Mutational analysis of a minibinder against an ArsR family transcriptional regulator

The target is an ArsR family transcriptional regulator from Zetaproteobacteria.

Target sequence: MELLHLFKGLADPVRLRITHLLSQRDELCVCHLTDALSLPQSTVSRHLNTLRSSGLVQAERRGKWVYYCMAHANAHVDVLSALIRQSAIADEELQQDLENLNESIC

Starting binder sequence: QPSSPPSAILRPLIPMFYRLLRMFAYIFKEEERAEERGEGEEKAEAKAEERRVLEALVSLYPRLKRLLPRLRSQ

Co-folded model of the target and the binder:
């Protein structure tokens, strides 16, 4: 049932977008995600908590900042990360999110 | 014919997996909406459809996992 929890963690359009961006980087903080997605920080943080609870992402506190990354030690998460990256090549919304991330200053 | 069945099968499987995952996300969201509105029949329909899509995902995933070592991250 671990895999079911991971699929349910991806069962939201916003969480799929967050997960895609995290799959493209070693780690990201909330400000980069909010910039890229044009969503309120409270919304992004809520979805990050759900993703962390599902086992898809993990968090590390560095001083006052919290950084998120894919939980790549889990082999299923590693597979899902690669599949999402491959699928995103043809998805306009996910490509736009990635372009916005690349231009984020925060 | 000299085409490799695993490679030919894998190429369409990635888009199919992604499409199923997107469908799963929308169905799960519909289930949440129906529950919030107290729409029991709509919730039951969404849950039945969720199960069918989830079964398809669970069936497809092991094939993709077996072939993943050939997929390069970046």
């Amino acid at each position: 049932m671990e895999l079911l929890h991971l699929f349910k963690g991806l069962a939201d359009p916003v969480r799929l977008r967050i997960t895609h961006l995290l799959s493209q980087r070693d780690e990201l903080c909330v400000c980069h995600l909010t910039d890229a997605l044009s969503l309120p920080q409270s919304t992004v943080s809520r979805h990050l908590n759900t993703l962390r609870s599902s086992g898809l992402v993990q968090a590390e506190r560095r001083g006052k900042w919290v950084y998120y990354c894919m939980a790549h030690a889990n082999a299923h998460v590693d597979v899902l990360s690669a599949l999402i990256r491959q699928s995103a090549i043809a998805d306009e919304e996910l490509q736009q999110d990635l372009e916005n991330l690349n231009e984020s200053i925060c | 014919q000299p085409s490799s069945p695993p490679s030919a099968i894998l190429r369409p499987l990635i888009p199919m997996f992604y499409r199923l995952l997107r469908m799963f996300a929308y169905i799960f969201k519909e289930e949440e909406r129906a529950e919030e509105r107290g729409e029991g029949e709509e919730k039951a329909e969404a849950k039945a459809e969720e199960r069918r899509v989830l079964e398809a995902l669970v069936s497809l995933y092991p094939r993709l996992k077996r072939l993943l070592p050939r997929l390069r991250s970046q």

All structures, and all gains, losses and neutral effects, are computed rather than measured.

Mutant 1. If I14H, L21V and F24W are tested together, they should come out far behind the parent, here the starting binder. In the parent's first helix, L21 rests on target L10, F24 covers target F7, K8 and A11, and I14 grazes target L83, Q86 and S87. The mutant has no reliable bound structure. Shortening one hydrophobic side chain, enlarging another and making a third polar may spoil the fit, but the effects cannot be separated.

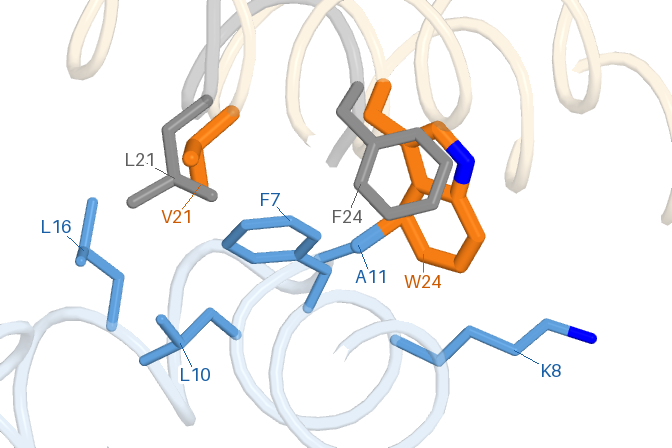
Binder mutations F24W and L21V beside target F7, K8, L10, A11 and L16, with old side chains gray, new ones orange and target residues blue. Each close-up shows one of several predicted models, with close polar atoms joined by dashes; the text counts only contacts that most of the models share.

Mutant 2. With F17Y and L68I, the binder is predicted to bind far more weakly than the parent. Binder F17, in the first helix, sits against target F7, L80 and L83, while the binder's loop residue L68 meets target V79 and A82. The mutant cannot be placed with confidence. Burying a tyrosine hydroxyl among nonpolar side chains could be costly, although the altered branching at position 68 may also contribute.

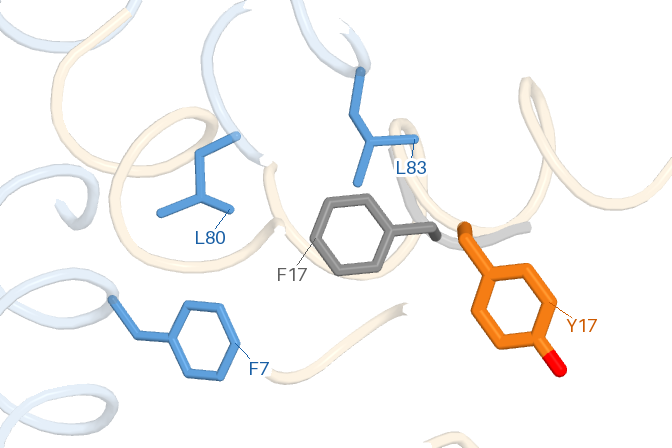
Binder F17Y, overlaid on the parent's pose, with target F7, L80 and L83.

Mutant 3. Against the target, the F17L/E50D form is expected to perform far worse than the parent. Leucine keeps binder position 17 hydrophobic but offers less surface to target F7, L80 and L83. Binder E50, in the second helix, only brushes target K8, so loss of the ring is the more plausible cause. No dependable complex is available to support this inference.

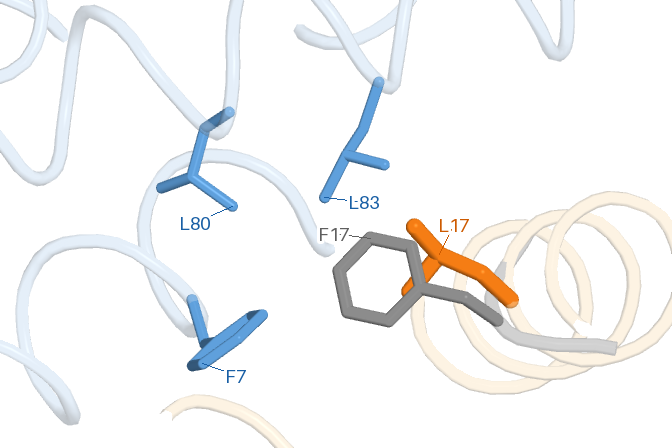
Binder F17L with target F7, L80 and L83.

Mutant 4. K65L with S73D leaves predicted binding essentially unchanged. Binder K65, in the second helix, skims target H76 and V79, whereas leucine settles against V79. Binder loop position 73 makes no lasting contact as either residue. Elsewhere, binder I14 gains packing with target L83 and binder L68 loses target A82, changes that may offset each other. The starting binder remains the parent.

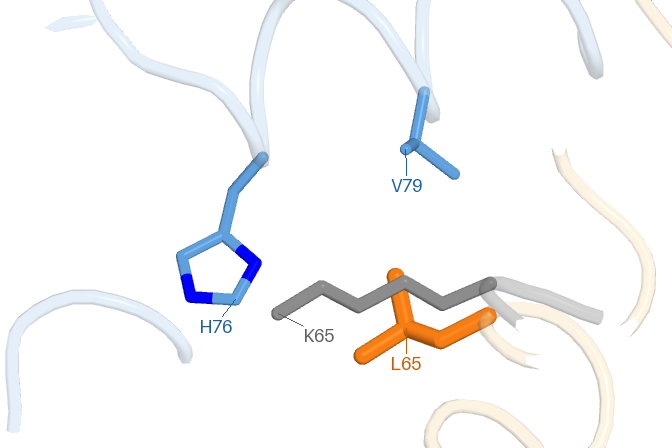
Binder K65L with target H76 and V79.

Mutant 5. The combination of L64F and K65H is likely a setback. In the parent's second helix, L64 lies against target L83, and K65 is at the fringe of target H76 and V79. Adjacent rings may be hard to accommodate against this target helix, but the mutant's binding mode is too uncertain to tell.

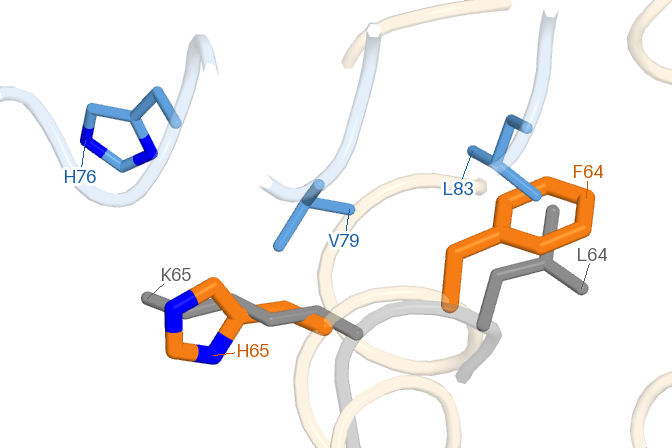
Binder K65H and L64F with target H76, V79 and L83.

Mutant 6. Given F28Y, V58A and Y61F, binding is expected to improve. Binder Y28 rests on target A11, which phenylalanine scarcely reaches, while the smaller binder A58 largely withdraws from target F7. Binder F61 gives up the tyrosine's hydrogen bond to target H76, keeps its packing with target L3, F7, H76, V79 and L80, and adds L83. The added packing may outweigh the losses, though no single mutation can be credited. This mutant becomes the parent.

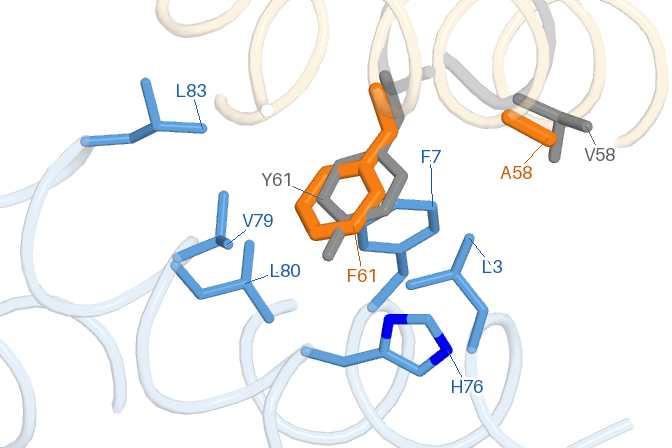
Binder Y61F and V58A with target L3, F7, H76, V79, L80 and L83.

Mutant 7. If F24Y and L64I are tested, they should fall far behind the new parent. Binder Y24 still covers target F7, K8 and A11, binder I64 still meets target L83, and binder K65 gains a hydrogen bond to target H76. The contacts do not explain the loss.

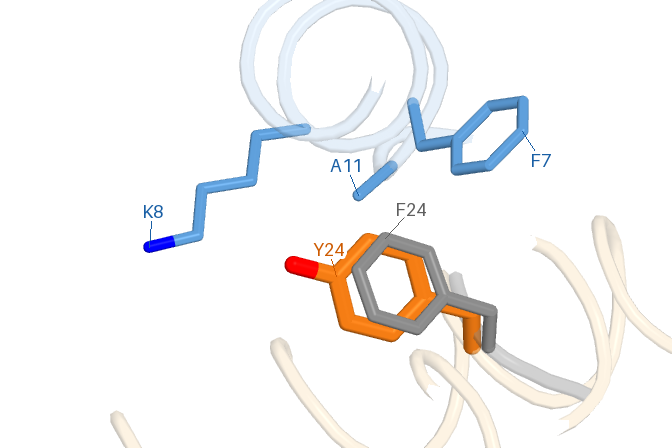
Binder F24Y with target F7, K8 and A11.

Mutant 8. The binder carrying F17H and K65R is computed to bind far more weakly than the parent. Parent F17 engages target F7, L80 and L83, and parent K65 leans on target V79, but the mutant yields no trustworthy complex. Polar histidine seems ill suited to the hydrophobic patch. Together with mutants 2 and 3, this suggests a preference for phenylalanine at position 17, although each carries a second mutation.

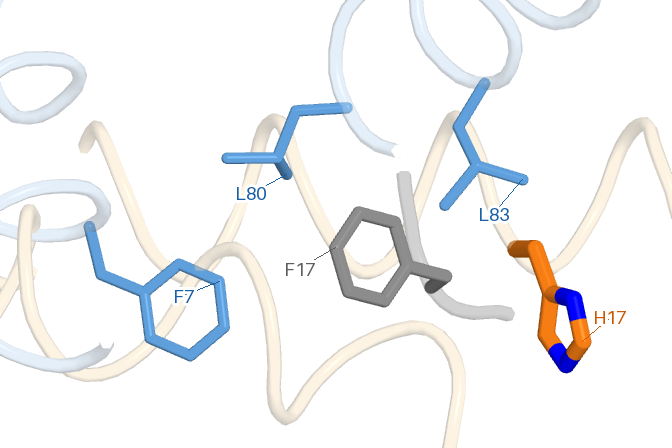
Binder F17H, overlaid on the parent's pose, with target F7, L80 and L83.

Mutant 9. The Y18F/L64R form is predicted to perform far worse against the target than the parent. Binder Y18, in the first helix, contacts target L16, S87 and D91 and hydrogen-bonds to D91. Phenylalanine lacks the necessary hydroxyl, and arginine introduces a charge where binder L64 meets target L83. Either could be harmful, and the mutant's placement is unresolved.

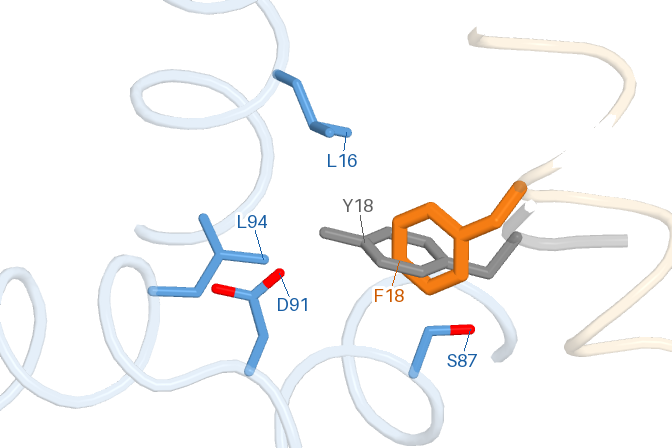
Binder Y18F with target L16, S87, D91 and L94.

Mutant 10. A25Q with F61W greatly strengthens predicted binding. Binder Q25 keeps alanine's contact with target A11 and is long enough to hydrogen-bond to the backbone of target L10. Binder W61 keeps the packing with target L3, F7, H76, V79, L80 and L83, and its indole NH adds a hydrogen bond to H76. Elsewhere, binder R22 gains target L16, while binder F17 and K65 lose target F7 and V79, respectively. Both mutations add a polar bond while preserving their own packing, which may explain the gain. Both are carried forward.

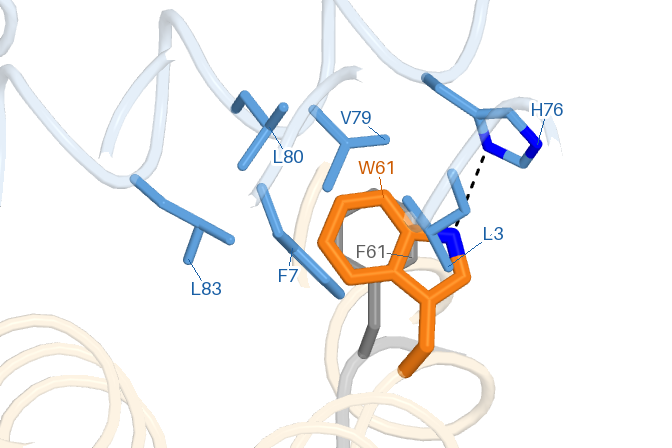
Binder F61W with target L3, F7, H76, V79, L80 and L83.

Mutant 11. The pairing of I14T and P62E is likely an improvement. Like isoleucine, binder T14 lies against target Q86 and S87, but it also hydrogen-bonds to Q86, so a small polar residue appears to suit this polar patch. Binder position 62 has no persistent target contact before or after, although replacing proline could steady the second helix. Binder L10 gains target A82 and L83, binder L71 exchanges target Q86 for A75, and binder R22 and L64 lose target L16 and L83, respectively. Either mutation could be responsible, and the pair defines the new parent.

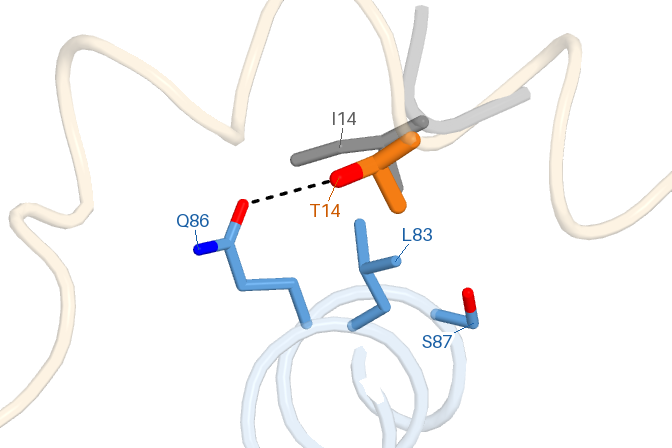
Binder I14T with target L83, Q86 and S87.

Mutant 12. Given Y18F, A34I and L57I, diminished binding is expected. Binder F18 keeps target L16, S87 and D91 and adds L94, but forfeits the hydrogen bond to D91. Binder I57 meets target F7 as leucine does, and binder position 34 stays out of steady contact. The missing bond is the most evident candidate for the decline.

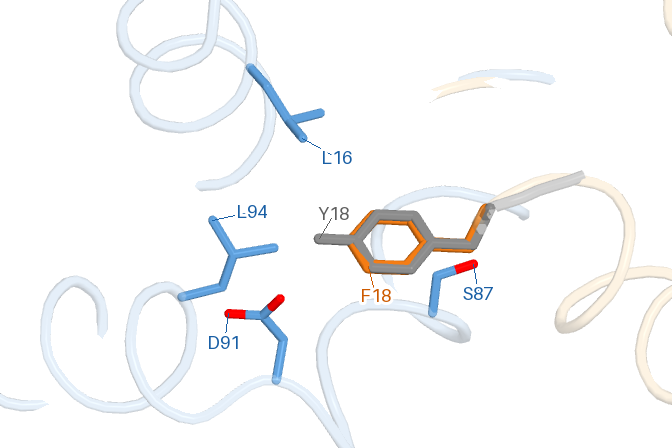
Binder Y18F with target L16, S87, D91 and L94.

Mutant 13. If P15A, Y18F and K43R are tested, they should trail the parent by a wide margin. Binder F18 again gains target L94 and loses the bond to target D91, while binder positions 15 and 43 form no stable target contacts. Binder L10 releases target A82 and L83, and binder T14 trades packing on target Q86 for L83 and a backbone hydrogen bond to target S87. Removing the neighboring proline may shift this end of the helix, compounding the loss of the hydroxyl.

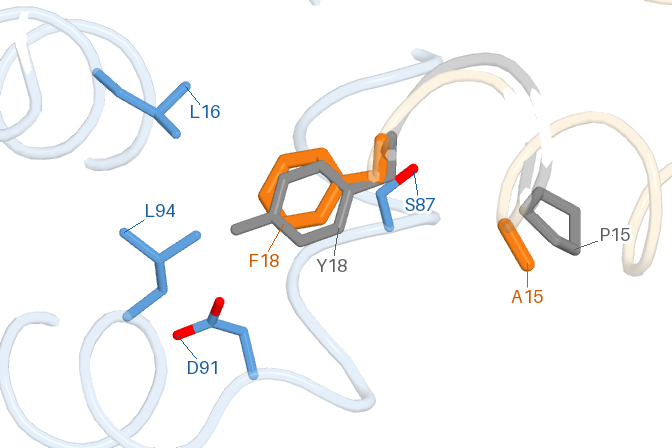
Binder Y18F and P15A with target L16, S87, D91 and L94.

Mutant 14. W61F with K65L sharply weakens modelled binding. Binder F61 retains only target F7 and L83, losing L3, V79, L80 and the hydrogen bond to H76, while binder L65 picks up target V79. Binder F17 and L20 gain packing, but binder Y18 loses target L16 and binder F24 loses target K8 and A11. Because K65L is tolerated in mutant 4, albeit in another background, removal of the tryptophan is the likelier cause.

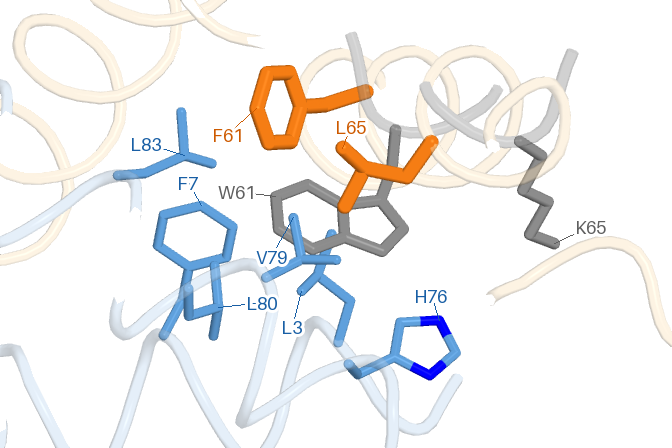
Binder W61F and K65L with target L3, F7, H76, V79, L80 and L83.

Mutant 15. Y18F together with L60K is likely a major setback. Binder F18 keeps target S87 and D91 but loses both L16 and the hydrogen bond to D91. Binder position 60 has no regular target partner as either residue. Binder F24 also loses target K8, binder Q25 loses its bond to target L10, and target V79 passes from binder L68 to L64. Lysine may disturb the binder's own packing, adding to the cost at position 18.

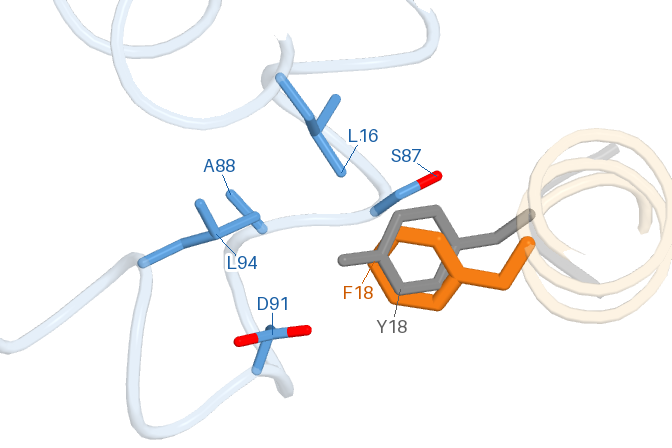
Binder Y18F with target L16, S87, A88, D91 and L94.

Mutant 16. Given Y18F and W61F, binding is expected to be greatly diminished. Both phenylalanines keep their predecessors' packing partners, but the hydrogen bonds to target D91 and H76 disappear. Binder L10 and L68 also lose packing. New packing by binder F17 and L64, and a bond from binder K65 to target H76, apparently do not compensate. In this parent, the polar groups on these rings seem to matter alongside their bulk.

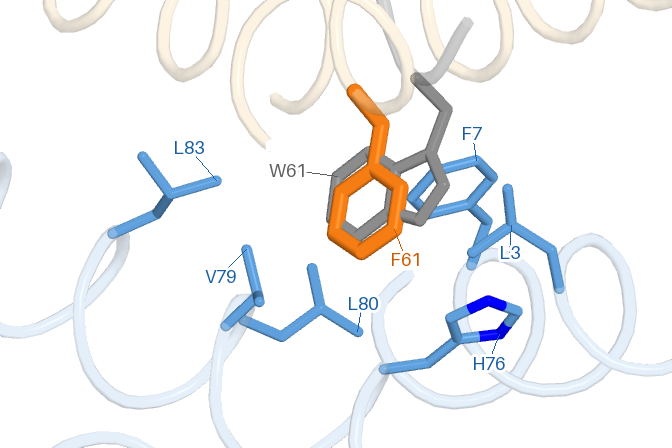
Binder W61F with target L3, F7, H76, V79, L80 and L83.

The best design overall is mutant 11, which carries I14T, A25Q, F28Y, V58A, Y61W and P62E relative to the start. Its interface is modelled with confidence, and its predicted binding is far better than that of the starting binder.

Final binder sequence: QPSSPPSAILRPLTPMFYRLLRMFQYIYKEEERAEERGEGEEKAEAKAEERRVLEALASLWERLKRLLPRLRSQ

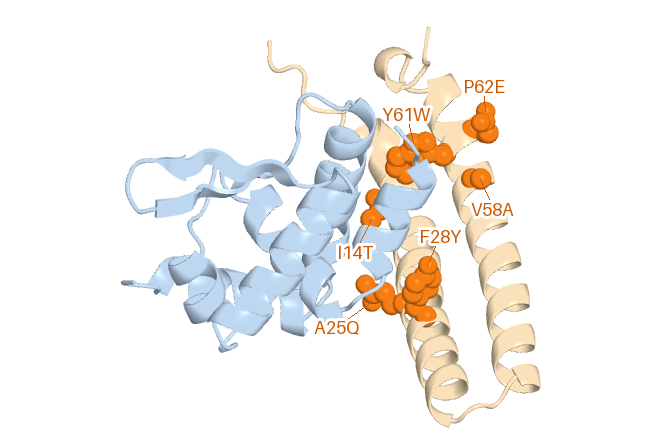
The final complex, with the target pale blue, the binder pale orange and side chains that differ from the start as orange spheres.

The predictions favor a binder that covers the hydrophobic surface of target L3, F7, V79, L80 and L83 with aromatic side chains: phenylalanine at position 17 and tryptophan at 61, the latter also bonding to target H76. Binder L21, F24 and Y28 extend this packing toward target L10 and A11. Around it, they favor polar partners: binder Y18 and a salt bridge from R22 for target D91, binder Q25 for the backbone of target L10, and binder T14 for target Q86.

They disfavor replacing binder F17 with tyrosine, leucine or histidine, removing the Y18 hydroxyl, and shrinking W61 to phenylalanine. Mutants that alter binder F24 or L64 also fare poorly. Every mutant combines mutations, so these preferences are inferences, best supported where the same pattern recurs with different partners, as at binder positions 17 and 18.